The target is a class D beta-lactamase from Flavobacteriaceae.

Target sequence: MKYVLLFLFLGFFNTQAQSYLDYYFKANNINGAIVIYNENKDEWLFSTEVEPFSNTPAAAHFHLWQALVGLEEKVFKIDVKEKLMWDGVKRSFFDERKPEWNADTNLIDAIKNKNDWYFDRLQNYLPQESYLSNIKKSTFFKEIKNNELQYFWNYAALTNPNSMILFLKELKEGKLPFNKQSQQFVYNQLLKDEKLAIHTATTNYLGKRIDWTVGVYLKQSKPIYFSLRTYTSLETTELDDYERRKNLIISQIFDVLNY

Starting binder sequence: MDSVRFRAEFDDGDEDVDVDFDPTDEQLEEALALAEEARDRGAIFTVERPDGTTYLVNLKENYPDPLRYLRDIVRRLR

Here is the predicted structure of the unmutated complex.
Amino acid sequence: MKYVLLFLFLGFFNTQAQSYLDYYFKANNINGAIVIYNENKDEWLFSTEVEPFSNTPAAAHFHLWQALVGLEEKVFKIDVKEKLMWDGVKRSFFDERKPEWNADTNLIDAIKNKNDWYFDRLQNYLPQESYLSNIKKSTFFKEIKNNELQYFWNYAALTNPNSMILFLKELKEGKLPFNKQSQQFVYNQLLKDEKLAIHTATTNYLGKRIDWTVGVYLKQSKPIYFSLRTYTSLETTELDDYERRKNLIISQIFDVLNY
Amino acid sequence: MDSVRFRAEFDDGDEDVDVDFDPTDEQLEEALALAEEARDRGAIFTVERPDGTTYLVNLKENYPDPLRYLRDIVRRLR
Repeated sequence: MKYVLLFLFLGFFNTQAQSYLDYYFKANNINGAIVIYNENKDEWLFSTEVEPFSNTPAAAHFHLWQALVGLEEKVFKIDVKEKLMWDGVKRSFFDERKPEWNADTNLIDAIKNKNDWYFDRLQNYLPQESYLSNIKKSTFFKEIKNNELQYFWNYAALTNPNSMILFLKELKEGKLPFNKQSQQFVYNQLLKDEKLAIHTATTNYLGKRIDWTVGVYLKQSKPIYFSLRTYTSLETTELDDYERRKNLIISQIFDVLNY
Repeated sequence: MDSVRFRAEFDDGDEDVDVDFDPTDEQLEEALALAEEARDRGAIFTVERPDGTTYLVNLKENYPDPLRYLRDIVRRLR
């Protein structure tokens, strides 16, 4: 019995031929990791063993959880005519002007534009205990506090590539601890067409730019989930070329897997 | 005749106060009374423009001049 388990364990370790996925990161000169869950085969693929489980800020991915909280608590509404008032504080993203952040807005546009102040406003409309309770319901986002960030980092969240896949799967299936219609609404905001749902997020963390691309590929009979996280130095990276190389990683991996 | 509609969303039914864009102090005082009741009962408080655009009003801030605050909201939504 013990030797059978040992052989299965060694066989499991040998199936980590996922090292061929890490090749595409090296080939494109990008640091990062990808996790893929192919529900058609009940198959998990990891480009590396450790990094897919290491936590970094969720950035705009956390807006999806906050949207569910806001809808459940009736602070946010689905109707595009239901808005929050801009506070008059001008905001930028990595020194890029964001006029869409500097105006009154609604939930749909806040999700689309990744508008941090919209979701941070939950703290103004909920009792602190209720807000914290809703944040702590998650097994996918680990709460942190960061006194060095101006608006949303008091209750900022960490996540990892593996957890993001589990979150997307439960969101799509309506299995999160929220109203099912709200989950369907939030999932629908990620749809680019009938074959693809995507959500991206970007932040600065420990002196590096962190970029996320997570999604659900729907071309096959069951979904294929993917979660890409990359890192780069803001000082040494040509951003247009970096964005092109990130997109190549996803397409090259999907091609070699025949997706 | 242009006005905004302040609304408190109570569990046992919504209550409204209409306030003209050039409001009287009496109109603002009625809206303030509704806002304070909404805050005390933990209800959602909103203001709606004639075109149906609706804004959530922040009830948690301590307002040194609450009538001026409501007047500024009405002016902004004109």

All structures and binding outcomes here are computed predictions, and none has been measured.

## Design 1: Thr53 to Trp

Binder Thr53, in strand 4, packs against target Lys83. The binder bearing Thr53 to Trp is predicted to stick to the target far less well than the baseline, which is the starting sequence. The model cannot place it reliably, perhaps because the large indole ring does not fit where the compact threonine sits.

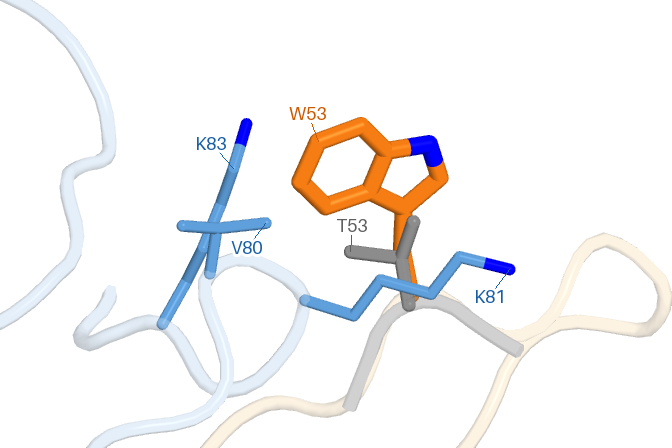
Thr53 to Trp near target Val80, Lys81 and Lys83, with the old side chain gray, the new one orange and target residues blue. Only one of the repeated predictions is pictured each time, with dashes for its possible hydrogen bonds; some don't hold up in repeat predictions, and the text doesn't count them.

## Design 2: Glu30 to Asp

Binder Glu30 lies in helix 1 and has no stable contact with the target. Judged against the baseline, shortening it to Asp improves predicted binding, and this design becomes the baseline. Asp30 also stays clear of the target, while binder Asn58 gains packing against target Asn124. The effect is presumably indirect.

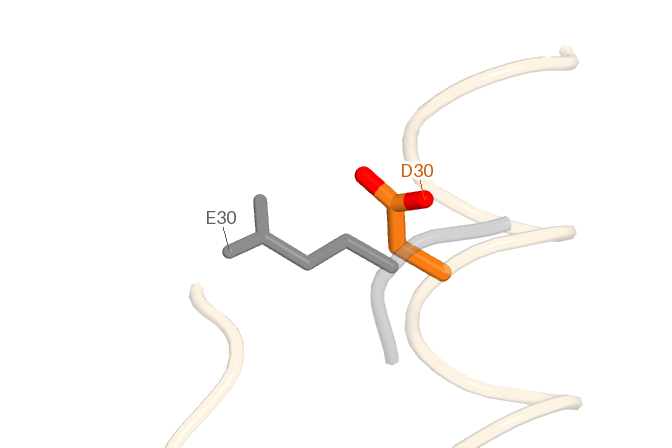
Glu30 to Asp, with no target residue close enough to draw.

## Design 3: Leu77 to Phe

Binder Leu77, in helix 2, packs against target Met85. Leu77 to Phe yields a binder expected to grip the target much less firmly than the baseline. No dependable complex emerges. Both residues are hydrophobic, so the likely difficulty is the size and shape of the rigid ring.

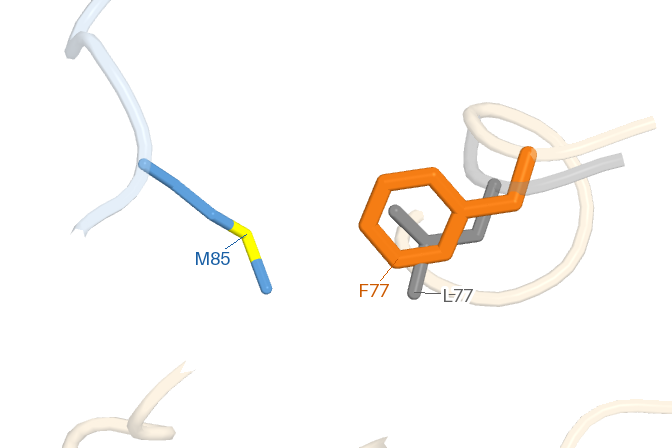
Leu77 to Phe beside target Met85.

## Design 4: Thr54 to His and Val57 to Trp

Binder Thr54, in strand 4, forms backbone hydrogen bonds with the backbone of target Lys81 and Lys83 and packs on target Glu82. Val57, in the following binder loop, only grazes target Tyr125. With His and Trp in their places, predicted binding is severely impaired, and the binding position is uncertain. Either ring could crowd the paired strands, but their effects cannot be separated.

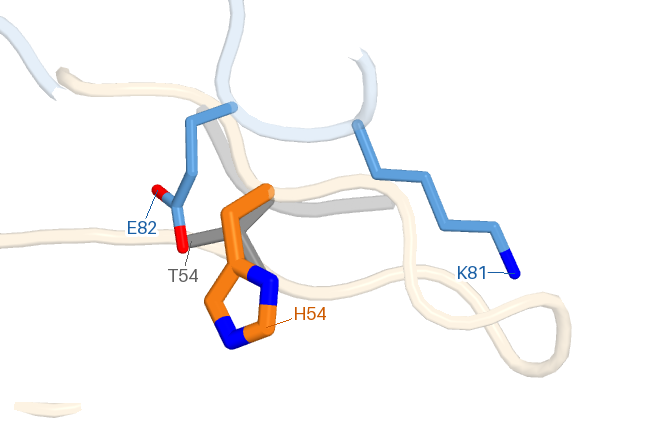
Thr54 to His near target Lys81 and Glu82.

## Design 5: Thr54 to Val

Binder Thr54, which pairs with target Lys81 and Lys83 and rests on Glu82, now changes alone to Val. The variant engages the target about as strongly as the baseline in the prediction and is not carried forward. Val54 keeps all of these contacts. Valine shares threonine's beta-branched, strand-favoring shape, which suggests that the hydroxyl is dispensable.

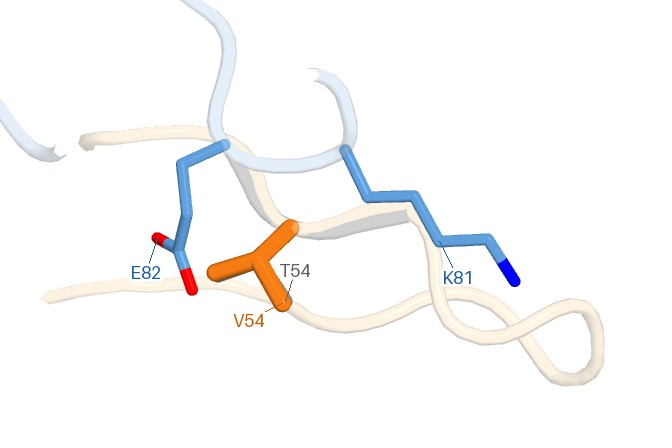
Thr54 to Val near target Lys81 and Glu82.

## Design 6: Thr54 to Glu and Val57 to Ile

Glu replaces binder Thr54 beside target Glu82, and Ile replaces binder Val57, which brushes target Tyr125. The consequence for predicted complex formation is a large loss, with no well-defined arrangement. Glu54 gives up beta branching and could be repelled by target Glu82. Ile57 is the milder change but cannot be ruled out as a cause.

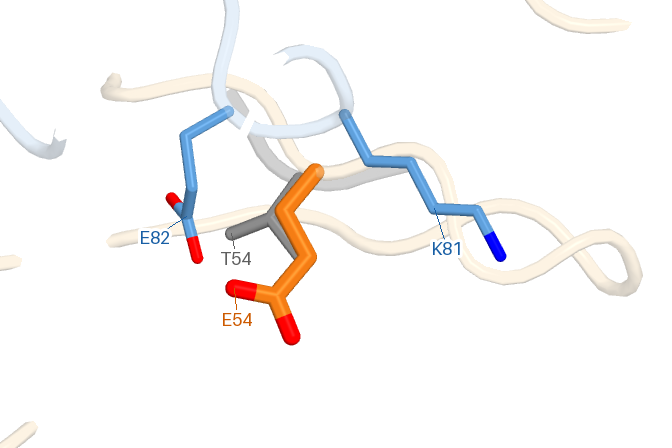
Thr54 to Glu near target Lys81 and Glu82.

## Design 7: Asn62 to Ser

Binder Asn62 is a loop residue without a consistent target contact. The binder bearing Ser here is predicted to stick about as well as the baseline, which stays in place. Ser62 finds no partner either, so this exchange of small polar residues appears to matter little on its own.

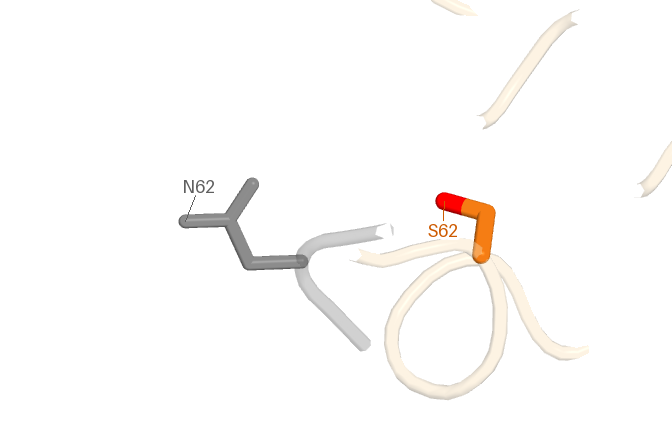
Asn62 to Ser, with the old binder laid onto the new pose and no target residue close enough to draw.

## Design 8: Arg76 to Ala

Binder Arg76, in helix 2, packs on target Met85, hydrogen bonds to the backbone of target Trp86 and forms a salt bridge with target Asp104. Relative to the baseline, Arg76 to Ala greatly diminishes predicted binding. The model no longer settles on a complex. Alanine lacks both the reach and the charged tip behind these interactions, which points to Arg76 as an anchor.

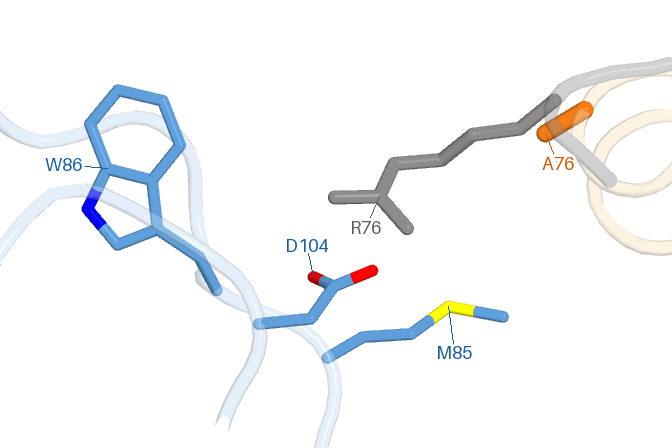
Arg76 to Ala near target Met85, Trp86 and Asp104.

## Design 9: Thr54 to Arg and Tyr55 to Lys

In strand 4, binder Thr54 pairs with the target backbone and touches Glu82, while binder Tyr55 packs on target Lys83, Met85 and Asp104. Changing them to Arg and Lys yields a binder expected to grip far less firmly than the baseline, with no reliable placement. Despite the nearby acids, the added positive charges may clash with target Lys81 and Lys83, and the aromatic packing surface is gone. Neither mutation is isolated.

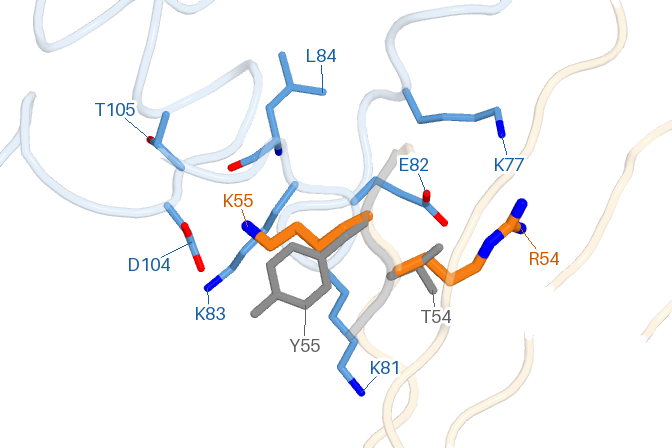
Thr54 to Arg and Tyr55 to Lys, laid onto the earlier pose near target Lys81, Glu82, Lys83 and Asp104.

## Design 10: Thr53 to Arg and Arg76 to Ala

Arg replaces binder Thr53, which rests on target Lys83, and Ala replaces binder Arg76, the partner of target Met85, Trp86 and Asp104. In predicted binding, the variant is heavily impaired, and its position is unresolved. Arg76 to Ala alone has the same effect, so the result says little about Arg53 beyond its failure to compensate.

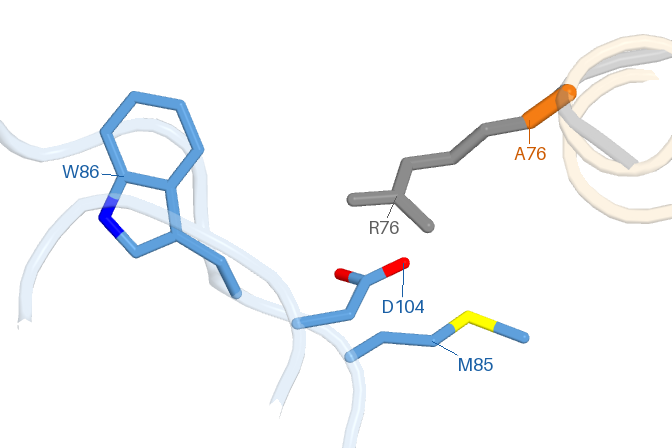
Arg76 to Ala, laid onto the earlier pose near target Met85, Trp86 and Asp104.

## Design 11: Phe21 to Leu and Ile44 to Leu

Two binder loop residues become Leu: Phe21, which has no regular target contact, and Ile44, which packs on target Val75. The modelled variant engages the target more strongly than the baseline and replaces it.

Leu21 remains off the interface, while Leu44 packs on target Tyr125. Binder Asn58 gains packing on target Arg121 and a hydrogen bond to target Asn124. The salt bridge from binder Glu9 to target Lys77 disappears, as does the packing of binder Arg76 and Leu77 on target Met85. Leucine's different branching may seat the binder better against the target helix carrying Tyr125, although the credit belongs to the pair.

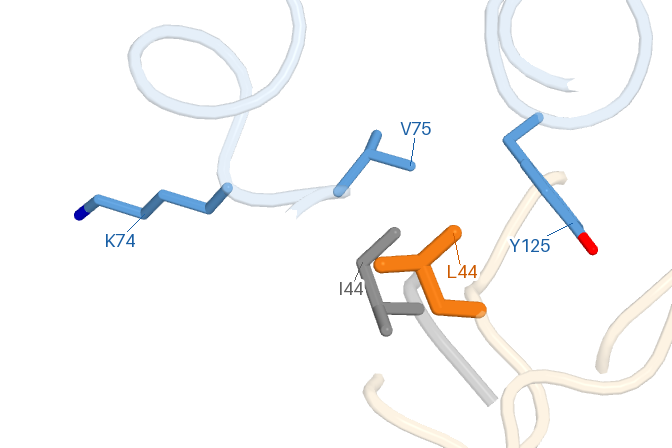
Ile44 to Leu near target Lys74, Val75 and Tyr125.

## Design 12: Thr53 to Glu and Leu56 to Asn

Binder Thr53 packs on target Lys83. Binder Leu56, also in strand 4, hydrogen bonds backbone to backbone with that lysine and packs on target Leu84 and Tyr125. Introducing Glu53 and Asn56 brings a large loss in predicted complex formation and leaves no trustworthy structure. A polar amide probably suits this hydrophobic patch poorly, though Glu53 may also contribute.

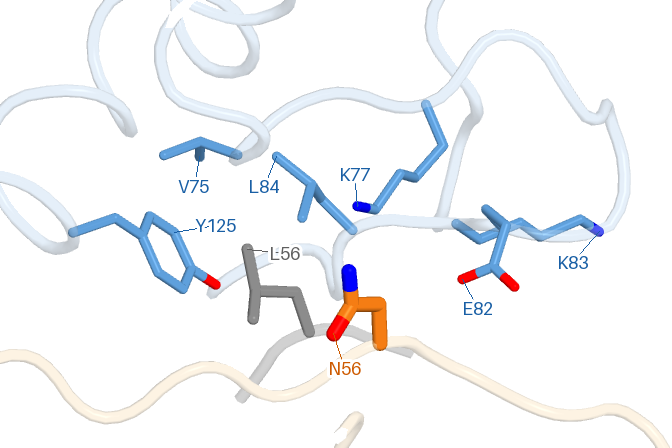
Leu56 to Asn near target Lys83, Leu84 and Tyr125.

## Design 13: Leu56 to Phe

Binder Leu56, lying against target Leu84 and Tyr125 and paired with Lys83, changes alone to Phe. This binder is predicted to stick far less well than the baseline. It docks differently, with Phe56 on target Gln123, Gln128, Tyr131, Leu132 and Phe152. The original site apparently cannot accommodate the ring, so hydrophobicity alone seems insufficient.

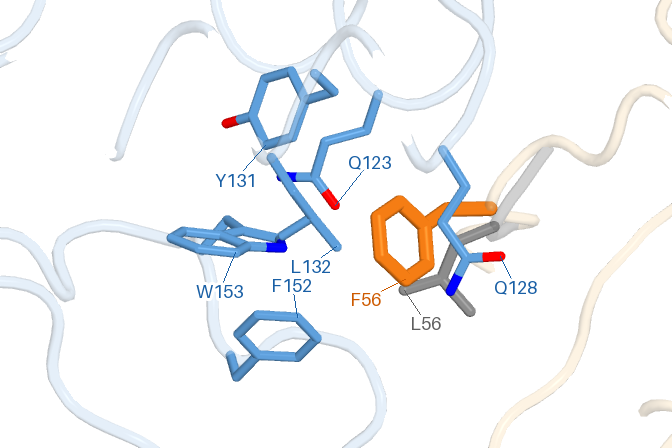
Leu56 to Phe, with the old binder laid onto the new pose, near target Gln123, Gln128, Tyr131, Leu132 and Phe152.

## Design 14: Asp51 to Tyr and Leu56 to Val

Binder Asp51, in the loop before strand 4, makes a backbone hydrogen bond with target Lys81, and binder Leu56 packs on target Leu84 and Tyr125. Judged against the baseline, Tyr51 and Val56 together sharply diminish predicted binding. No convincing complex forms. Valine may be too short to fill the leucine site, and tyrosine may distort the loop, but either could be responsible.

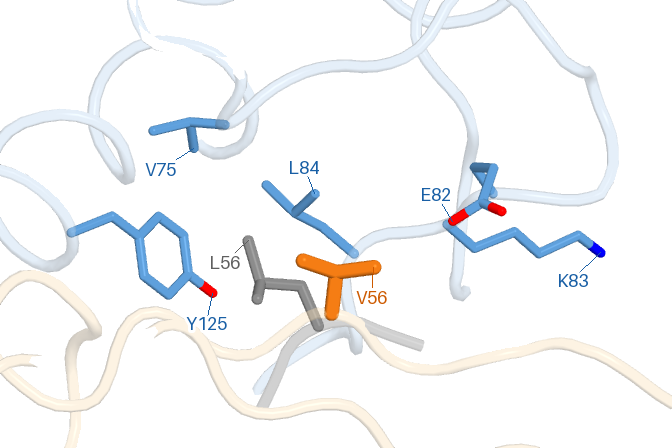
Leu56 to Val, laid onto the earlier pose near target Lys83, Leu84 and Tyr125.

## Design 15: Tyr55 to Arg and Leu56 to Met

Binder Tyr55 covers target Lys83, Met85 and Asp104, and its neighbor Leu56 meets target Leu84 and Tyr125. Mutating them to Arg and Met yields a binder expected to grip much less firmly than the baseline, and the model cannot position it with confidence. Both replacements are flexible chains that may reproduce the original packing poorly. Their separate effects are unknown.

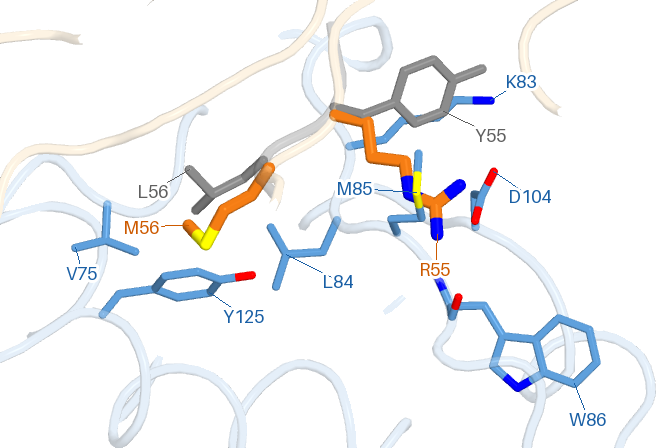
Tyr55 to Arg and Leu56 to Met, laid onto the earlier pose near target Lys83, Leu84, Met85, Asp104 and Tyr125.

## Design 16: Asn62 to Ser and Pro64 to Gly

Binder Asn62 and Pro64 share a loop, and neither holds a contact with the target. With Ser and Gly in their places, predicted binding is improved, and this design becomes the baseline.

The new residues remain off the interface. However, binder Asn58 packs on target Tyr125, and binder Glu61 gains a salt bridge with target Arg121 and packing on target Asp87. Ser62 alone makes no clear difference on an earlier baseline, which suggests that Gly64 or the combination matters. Exchanging rigid proline for glycine may free the loop to approach the target.

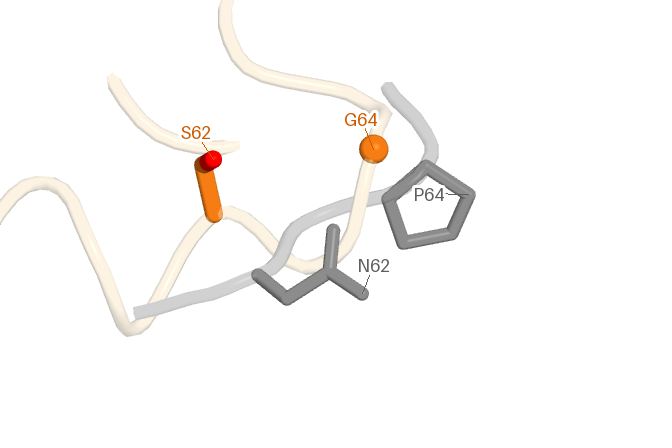
Asn62 to Ser and Pro64 to Gly, with the old binder laid onto the new pose and no target residue close enough to draw.

## Design 17: Thr46 to Ser and Tyr69 to Phe

Binder Thr46, in strand 3, becomes Ser, and binder Tyr69, in helix 2, becomes Phe. Neither original residue has a lasting target contact. The variant is predicted to engage the target more strongly than the baseline and takes its place.

Ser46 and Phe69 also stay out of contact. Binder Leu56 adds a hydrogen bond from its backbone to that of target Met85, and binder Arg76 regains packing on Met85. Binder Asn58 and Leu77 lose packing on target Tyr125 and Met85, respectively. A small adjustment within the binder may extend the strand pairing, but neither mutation can be credited alone.

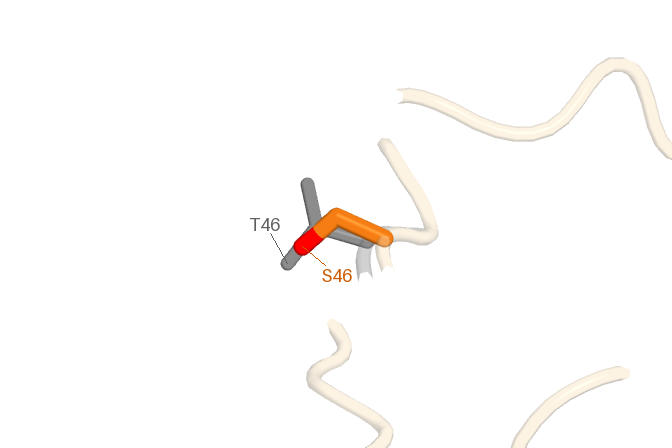
Thr46 to Ser, with no target residue close enough to draw.

## Design 18: Tyr55 to Asp and Lys60 to Ile

Asp replaces binder Tyr55, which packs on target Lys83, Met85 and Asp104, and Ile replaces binder Lys60, a loop residue resting on target Asn124. The predicted consequence for complex formation is a large loss, with no secure binding position. Asp55 removes the ring and could repel target Asp104, while Ile60 may suit its polar neighbor poorly. The two effects are not separated.

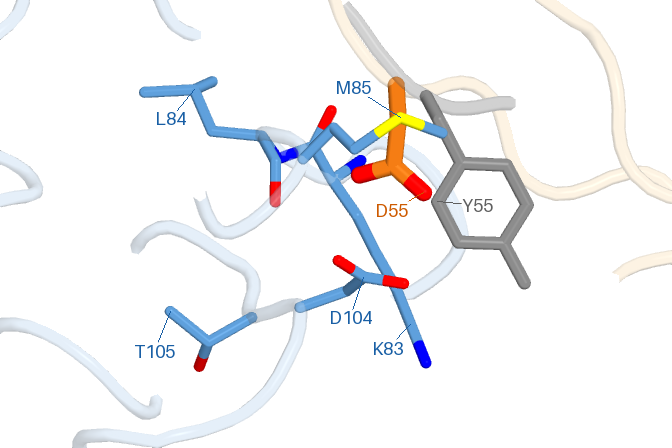
Tyr55 to Asp, laid onto the earlier pose near target Lys83, Met85 and Asp104.

## The resulting binder

Design 17 is the best overall, with a confidently modelled interface and far better predicted binding than the start. It carries Phe21 to Leu, Glu30 to Asp, Ile44 to Leu, Thr46 to Ser, Asn62 to Ser, Pro64 to Gly and Tyr69 to Phe.

Final binder sequence: MDSVRFRAEFDDGDEDVDVDLDPTDEQLEDALALAEEARDRGALFSVERPDGTTYLVNLKESYGDPLRFLRDIVRRLR

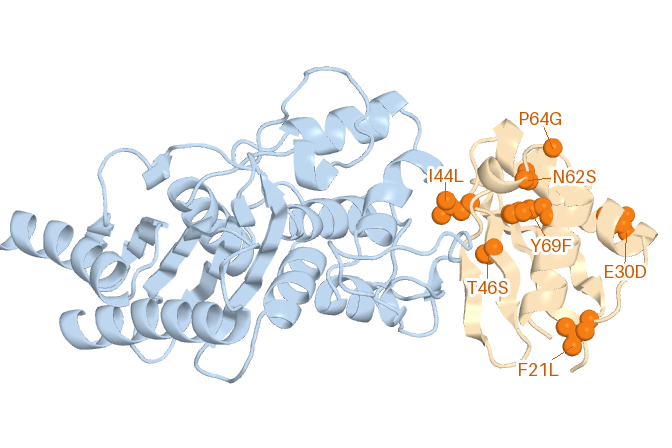
The final complex, with the target pale blue, the binder pale orange and side chains that differ from the start shown as orange spheres.

The predictions favor a binder strand that pairs with the target backbone at Lys81, Lys83 and Met85. Along it, they favor compact Thr at 53, beta-branched Thr or Val at 54, aromatic Tyr at 55, and Leu at 56 against target Leu84 and Tyr125. The evidence for Tyr55 comes only from paired mutations. Binder helix 2 supports the strand, with Ile73 on target Met85 and the long, positive Arg76 reaching target Met85, Trp86 and Asp104.

Around this core, the favored design places hydrophobic Leu44 on target Val75 and Tyr125, polar Asn58 and Lys60 at target Asn124, and acidic Glu61 at target Arg121, despite the like charge of nearby target Asp87.

The predictions argue against Trp at binder position 53, Phe at 56 or 77, and truncating Arg76. Every design that adds a charge to strand 4 also fares badly, though each carries a second mutation. The predicted gains all leave the residues of that strand and Arg76 intact, and come from modest changes at the edge of the interface or away from it.